The surface our binder covers is the face of a small beta sheet, with a loop along one edge. Its middle is largely hydrophobic, and charged side chains ring it. It belongs to the small ribosomal subunit protein bS6 from the Parcubacteria group.

Here is the target: MKHYELMYIIPLKVGQEDNNDVQEKVHQMLSNETAKITLEESLGKRKLAYPINHVRHGTYMVTEFDIEPDKLSKIQSWLRLSADILRSQLITKKLKTPEQIAREQALQEKLMKKQIKANEDQKAEAAAKAGAEPVPTTMASAELADLDKKLEEILEQEIVK

And here is our starting minibinder, 63 residues long: SREVFERLLDELEEVADGDALARFAIMEVRDFIENGDDDEDYAEIERNFRSALRRFREARRRQ

Folding the sequences together gives this model.
Amino acid sequence: MKHYELMYIIPLKVGQEDNNDVQEKVHQMLSNETAKITLEESLGKRKLAYPINHVRHGTYMVTEFDIEPDKLSKIQSWLRLSADILRSQLITKKLKTPEQIAREQALQEKLMKKQIKANEDQKAEAAAKAGAEPVPTTMASAELADLDKKLEEILEQEIVK
Amino acid sequence: SREVFERLLDELEEVADGDALARFAIMEVRDFIENGDDDEDYAEIERNFRSALRRFREARRRQ
Repeated sequence: MKHYELMYIIPLKVGQEDNNDVQEKVHQMLSNETAKITLEESLGKRKLAYPINHVRHGTYMVTEFDIEPDKLSKIQSWLRLSADILRSQLITKKLKTPEQIAREQALQEKLMKKQIKANEDQKAEAAAKAGAEPVPTTMASAELADLDKKLEEILEQEIVK
Repeated sequence: SREVFERLLDELEEVADGDALARFAIMEVRDFIENGDDDEDYAEIERNFRSALRRFREARRRQ
């Protein structure tokens, strides 16, 4: 996988407020090609440096993602054919260092553990407030265990490779 | 003329380190060089790009 940056301008048409519909279409297209989106940022509505197709204002968008390079041609074709995008540029960006990746993963694990603890505290607090014991959902637990087994099987196959 | 905007492009590329707005300015200058009409107000467009370039140079010096 390689890391890319997509810059694009959504035209602001006369008499109509721009919306997130175009951003959602771009997000969906990237996801359909199995891209892992790492950043989506709006730089806001801005006046263009010169009128493009008689459009004077647009929304500047930046999306960063990871994708297999052989999928990139479909993304470029989609962008070229899209009538909702005024201009776009796709560039390769520098990969994060192993140290940055490890630091980011450690932070994500800490945040996940903190969120899991907060959810447990909230559930226990709600149960105490209601005065009833929590009822375990046995069918949901069995389905989760089955999913965990399938996930472990997939990971073991990937590790052997 | 387009030569002025080609020099502006070179100057923008020198200061376009990590700043998304600078990269958008570069994309817009390239688009103007390739697709700009003869009836555009070249002087105004040049002023717009030079104003952006001045801001990016000033921000870089403060770092």

The binder lays its second helix across the sheet. Its Phe24 sits among the target's Met7, Ile9, Leu43, Tyr60 and Val62, while its Arg23 and Asp31 pair with target Glu5 and Arg87. Its third helix meets the target loop at Ala49 and Tyr50.

Every structure and binding outcome here is a computer prediction, not a measurement. Each mutant is made from the running best binder and compared with it.

If we introduce Ala25Arg/Phe56Ala, we see tighter predicted binding. Ala25, on the second helix, has no lasting contact, whereas arginine reaches out to hydrogen bond with target Tyr60 and the backbone of target Lys47. Binder position 56 stays out of the interface, so the arginine is the likelier cause, though it is not tested alone. We keep both edits.

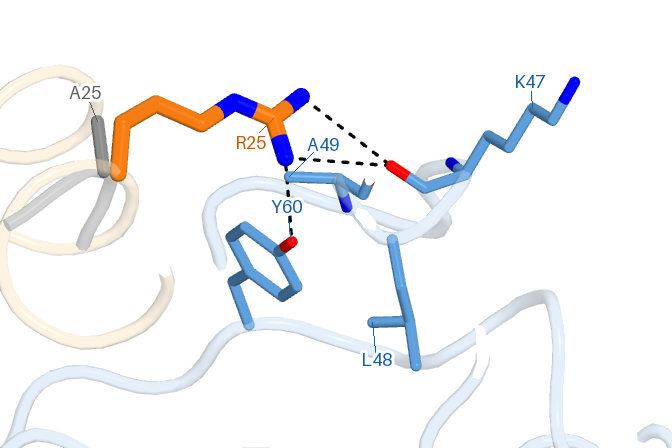
Ala25Arg, with the old side chain gray, the new one orange, and target Lys47, Leu48, Ala49 and Tyr60 blue. Here and below, any dashes link polar atoms that lie close in one sampled model; the text goes by what most predictions agree on, which may be fewer bonds.

When introduced into this binder, Leu21Met/Ile26Leu improves modelled binding. Methionine lies against target Arg46 and Tyr60 just as leucine does, and neither side chain at position 26 engages the target, so the edited sites explain little. Elsewhere, binder Glu44 gains a salt bridge to target Lys47, and binder Glu28 and Asp31 settle against target Tyr60 and Tyr50. This mutant becomes the running best.

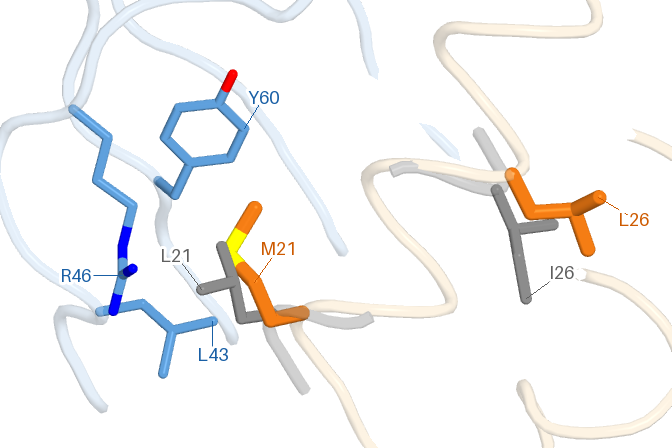
Leu21Met/Ile26Leu, with target Leu43, Arg46 and Tyr60.

Set against the running best, the Arg23Val/Phe32Val mutant is predicted to be far inferior. Val23 touches target Met7 and Ile91 but cannot replace arginine's salt bridge to target Glu5. Val32 still meets target Tyr50. The binder shifts, and its Arg25 and Glu44 lose their links to target Lys47.

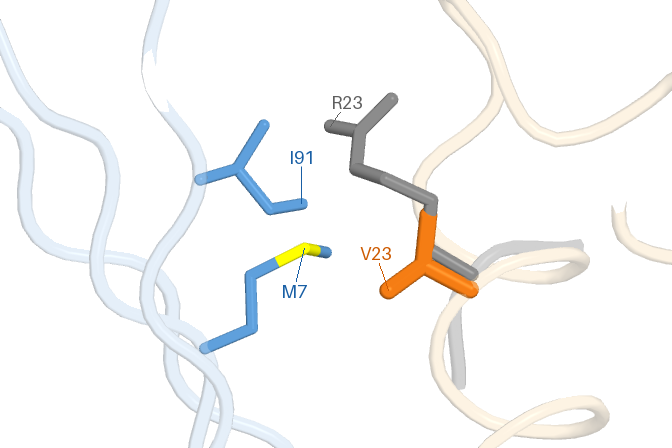
Arg23Val beside target Met7 and Ile91, with the old binder overlaid on the new pose.

Per the model, Ala20Met/Met21Gln/Phe24Tyr/Asp31Phe greatly lowers affinity. This mutant cannot be placed reliably, so we can only reason from chemistry. Tyr24 would bring a hydroxyl into a hydrophobic patch, and Phe31 has no charge to offer target Arg87.

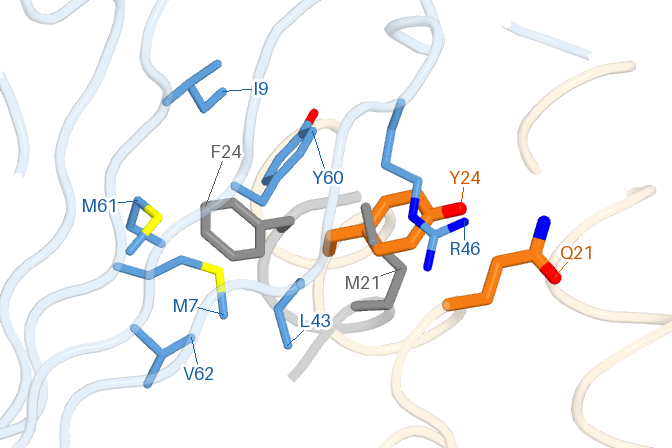
Phe24Tyr and Met21Gln, with target Met7, Ile9, Leu43, Arg46, Tyr60 and Val62.

In the Ala20Met/Phe24Leu mutant, predicted recognition of the target is much poorer. Met20 rests on target Leu43, but Leu24 loses the ring's contacts with target Tyr8, Ile9 and Val62. The binder moves, and its Met21, Arg25 and Glu28 each give up an interaction with target Tyr60. Leucine may be too small to cover this patch.

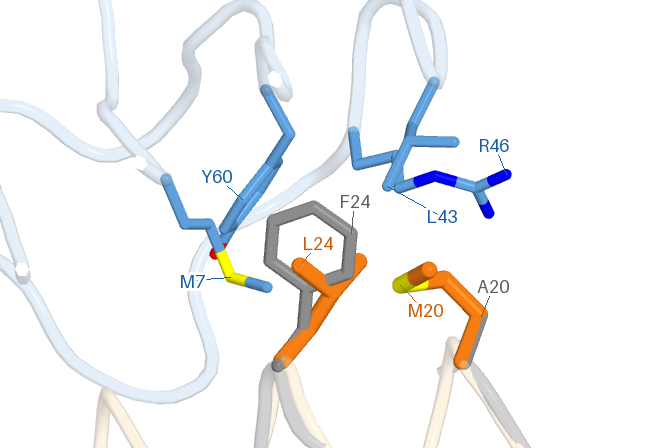
Phe24Leu and Ala20Met near target Met7, Leu43, Arg46 and Tyr60, with the old binder overlaid on the new pose.

For Arg23His/Glu40Val, computed affinity is lower than for the running best. Histidine stays against target Met7, but the bridge to target Glu5 goes again. Glu40, in a binder loop, only grazes target Pro51, and valine there makes no lasting contact. That points toward the lost charge pair, although binder Asp31 also loses its backbone hydrogen bond to target Tyr50.

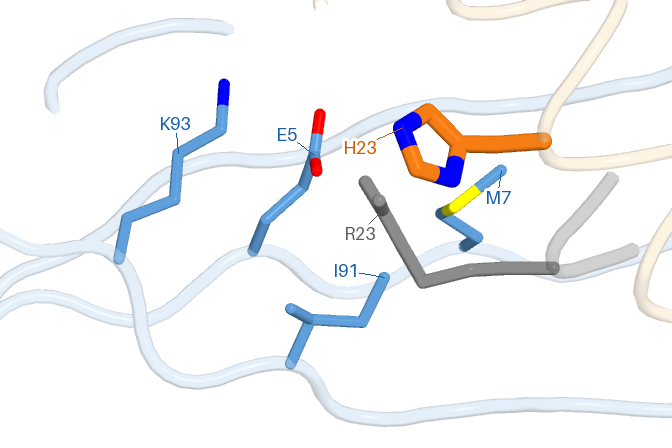
Arg23His, with target Glu5, Met7, Ile91 and Lys93.

If we introduce Ala20Lys/Glu28Asp/Glu40Gly/Ile45Val, we see much looser predicted binding. Glu28 hydrogen bonds to target Tyr60 and the backbone of target Ala49. Aspartate, with the same charge but one carbon shorter, makes neither bond, which suggests that reach matters. The binder shifts, and a new salt bridge from Lys20 to target Glu41 does not rescue it. Val45 keeps its contact with target Tyr50.

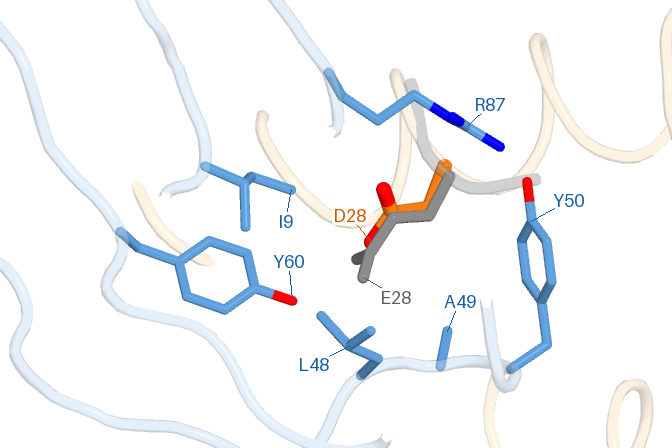
Glu28Asp, with target Ile9, Ala49, Tyr50, Tyr60 and Arg87.

When introduced into the running best, Met27Leu/Asp31Phe/Glu44Gln/Asn48Tyr severely impairs modelled binding. Phe31 and Gln44 give up salt bridges to target Arg87 and Lys47, and Tyr48 loses asparagine's hydrogen bond to the backbone of target Ala49. Leu27 leaves target Ile9 as the binder repositions. The new rings do find surface to lie on, but apparently that is a poor exchange.

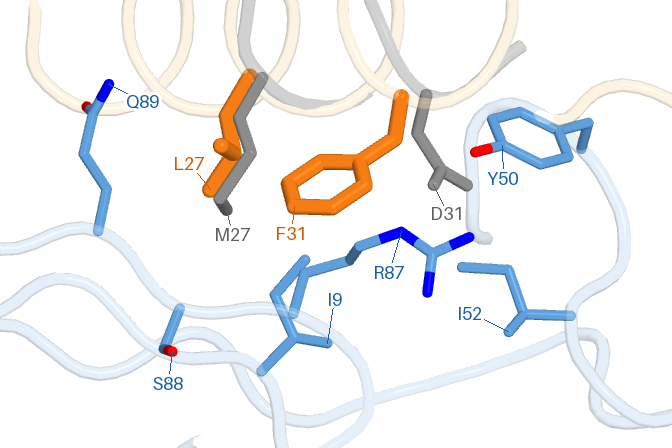
Met27Leu and Asp31Phe, with target Ile9, Tyr50, Arg87, Ser88 and Gln89.

We set Phe24Ala/Glu28Ser/Asp31Ser/Glu40Leu against the running best, and its predicted binding is far inferior. No dependable complex emerges. Plausibly, removing the central ring along with the acids that hold target Ala49, Tyr50, Tyr60 and Arg87 leaves too little to anchor the helix.

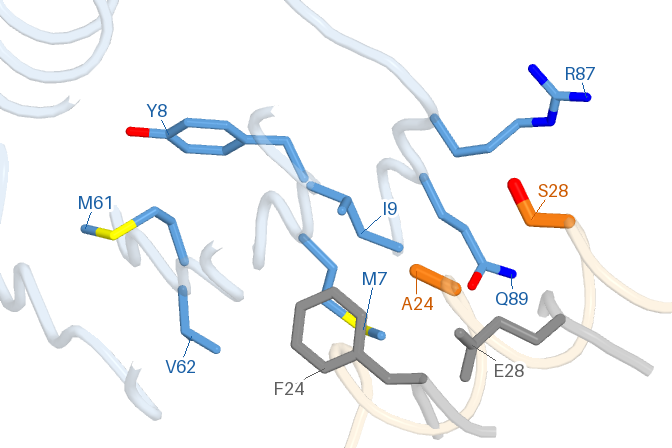
Phe24Ala and Glu28Ser overlaid on the earlier pose, with target Met7, Ile9, Val62 and Arg87.

Per the model, Glu3Asp/Leu9Ala/Ala20Leu/Glu40Tyr boosts affinity. Where Ala20 only brushes target Leu43 and Val62, leucine nestles against both. Tyr40 lies on target Tyr50 and Pro51 and hydrogen bonds to the proline's backbone. The first-helix edits make no lasting contact, so the gain probably comes from position 20, position 40 or both, despite some contacts lost at binder Met27 and Asp31. We carry all four edits forward.

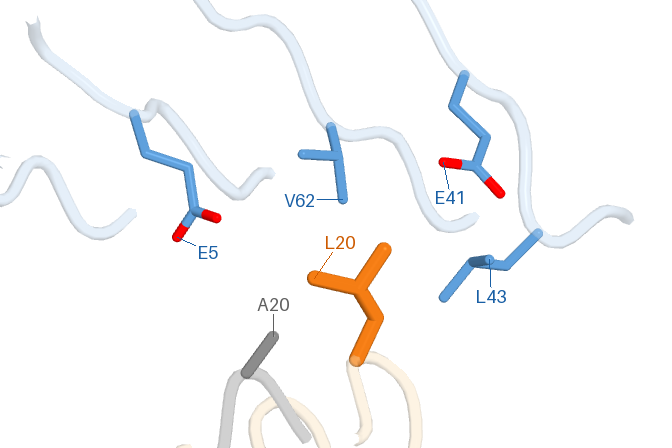
Ala20Leu, with target Glu5, Glu41, Leu43 and Val62.

In the Arg23Ile/Met27Arg/Glu28Arg/Tyr40Phe mutant, predicted recognition is much poorer. There is no trustworthy structure to inspect. Still, isoleucine cannot pair with target Glu5, and the new arginines, one replacing a hydrogen-bonding acid, may be repelled by target Arg87.

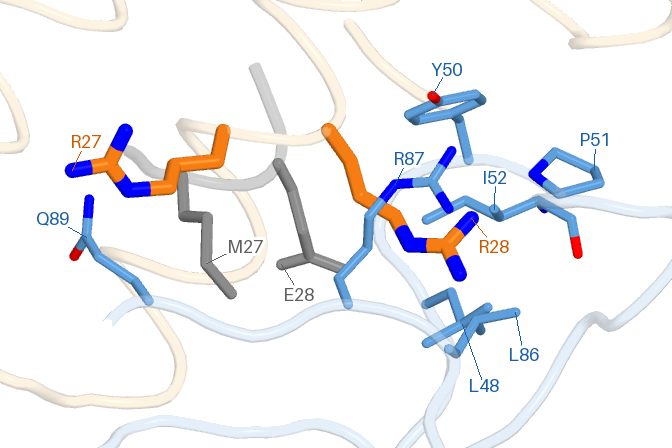
Glu28Arg and Met27Arg overlaid on the earlier pose, with target Leu48, Tyr50, Arg87 and Gln89.

For Met21Ile/Arg25Tyr, computed affinity is lower. Ile21 keeps target Arg46 and trades target Tyr60 for Leu43. Tyr25 merely skims the surface, without arginine's hydrogen bonds to target Lys47 and Tyr60. This fits our earlier reading of Arg25, though again two edits travel together.

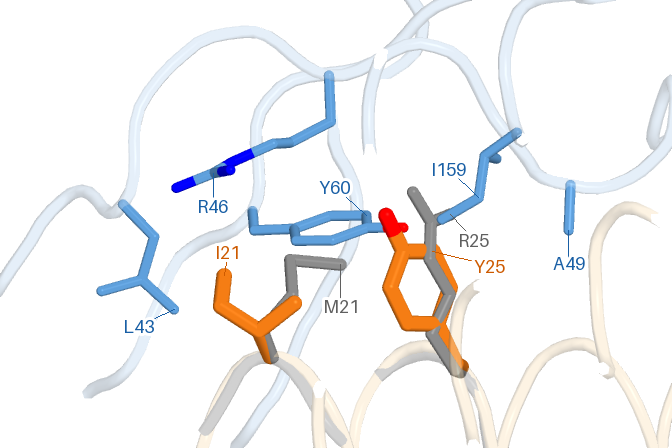
Met21Ile/Arg25Tyr near target Leu43, Arg46, Ala49 and Tyr60, with the old binder overlaid on the new pose.

If we introduce Tyr40Ile/Asn48Lys, we see much looser predicted binding. Both edits face the target loop. Ile40 hardly reaches target Tyr50 and loses target Pro51. Lys48 forfeits the hydrogen bond to target Ala49 and puts a positive charge beside target Lys47, where repulsion is likely.

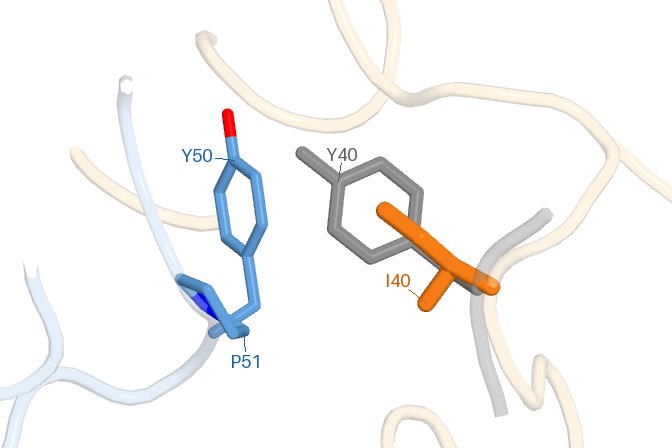
Tyr40Ile, with target Tyr50 and Pro51.

When introduced into the running best, Leu20Trp/Asp31Leu/Phe32Tyr/Phe49Tyr sharply impairs modelled binding. Tryptophan actually covers more, adding target Glu5 and Met7, and both tyrosines keep the phenylalanines' partners. But Leu31 can neither form a salt bridge with target Arg87 nor offer target Tyr50 a side-chain hydrogen bond. That loss is a reasonable suspect, though we cannot separate it from the added bulk.

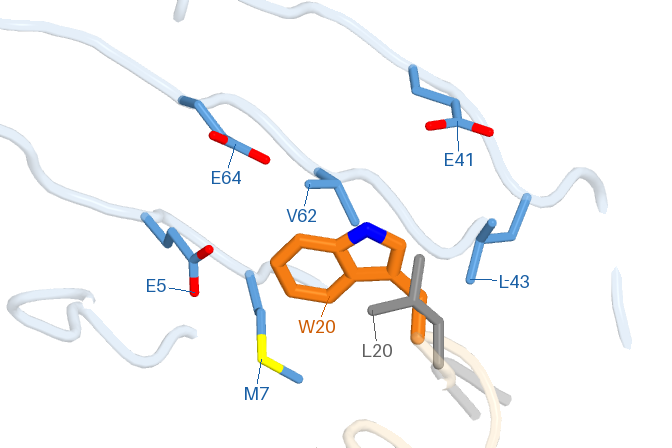
Leu20Trp, with target Glu5, Met7, Leu43 and Val62.

Set against the running best, the Leu8Ile/Met21Glu mutant is about equal in predicted binding. Position 8 lies outside the interface. Glu21 exchanges methionine's packing against target Arg46 and Tyr60 for a salt bridge to that arginine, seemingly an even trade. The running best stays as it is.

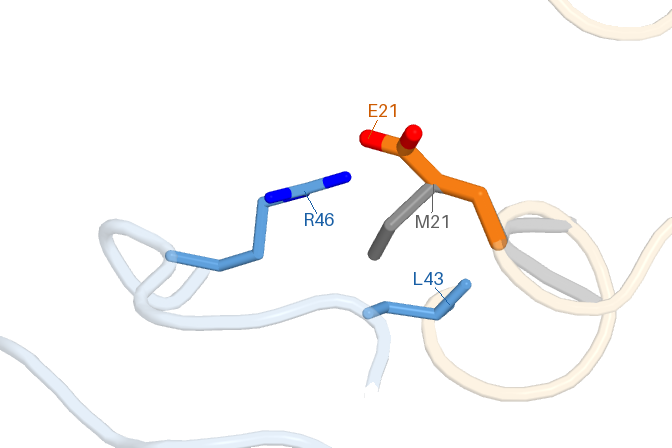
Met21Glu beside target Leu43 and Arg46, with the old binder overlaid on the new pose.

Per the model, Ala16Val/Tyr40Met/Ala43Pro/Arg60Lys leaves affinity about the same. Of these positions, only 40 touches the target. Methionine keeps the contact with target Tyr50 but loses those with target Pro51, suggesting that tyrosine's hydrogen bond is dispensable. These edits are not kept.

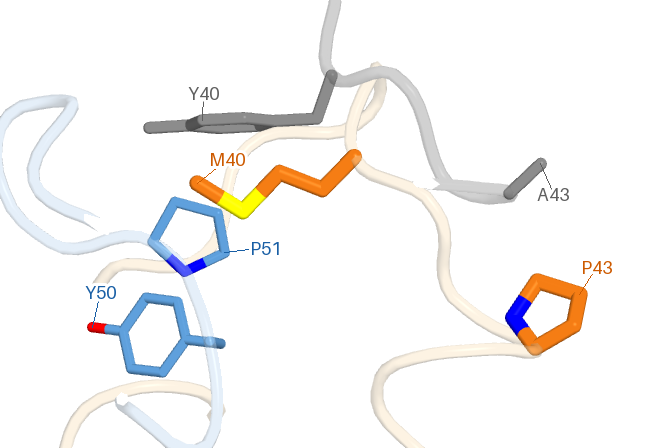
Tyr40Met and Ala43Pro, with target Tyr50 and Pro51.

Our best design overall is therefore Glu3Asp/Leu9Ala/Ala20Leu/Leu21Met/Ala25Arg/Ile26Leu/Glu40Tyr/Phe56Ala. It is predicted to bind far better than the start, with a confidently modelled interface.

Here is its sequence: SRDVFERLADELEEVADGDLMARFRLMEVRDFIENGDDDYDYAEIERNFRSALRRAREARRRQ

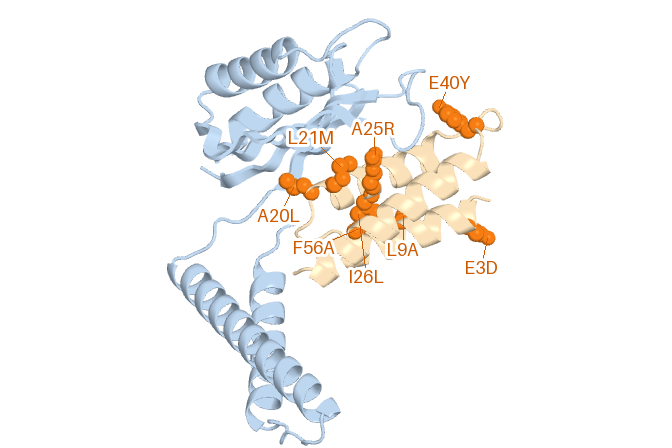
The whole final complex, with the target pale blue, the binder pale orange, and side chains that differ from the start as orange spheres.

So what does this target want? Bearing in mind that the edits always come in groups, the predictions favor a hydrophobic center on the binder's second helix: Phe24 spread across the sheet, Leu20 against target Leu43 and Val62, and Met27 against target Ile9. Around it they favor polar side chains of matching charge and reach: Arg23 for target Glu5, Arg25 and Glu28 for target Tyr60 and the nearby backbone, and Asp31 for target Arg87 and Tyr50.

At the target loop, they favor asparagine at binder position 48 and, at 40, a side chain that reaches target Tyr50, such as tyrosine or methionine. Binder position 21 accepts methionine or glutamate. They argue against shrinking the binder's Phe24, shortening its Glu28, placing lysine at 48 beside target Lys47, or trading the salt bridges of its Arg23 and Asp31 for hydrophobic contact.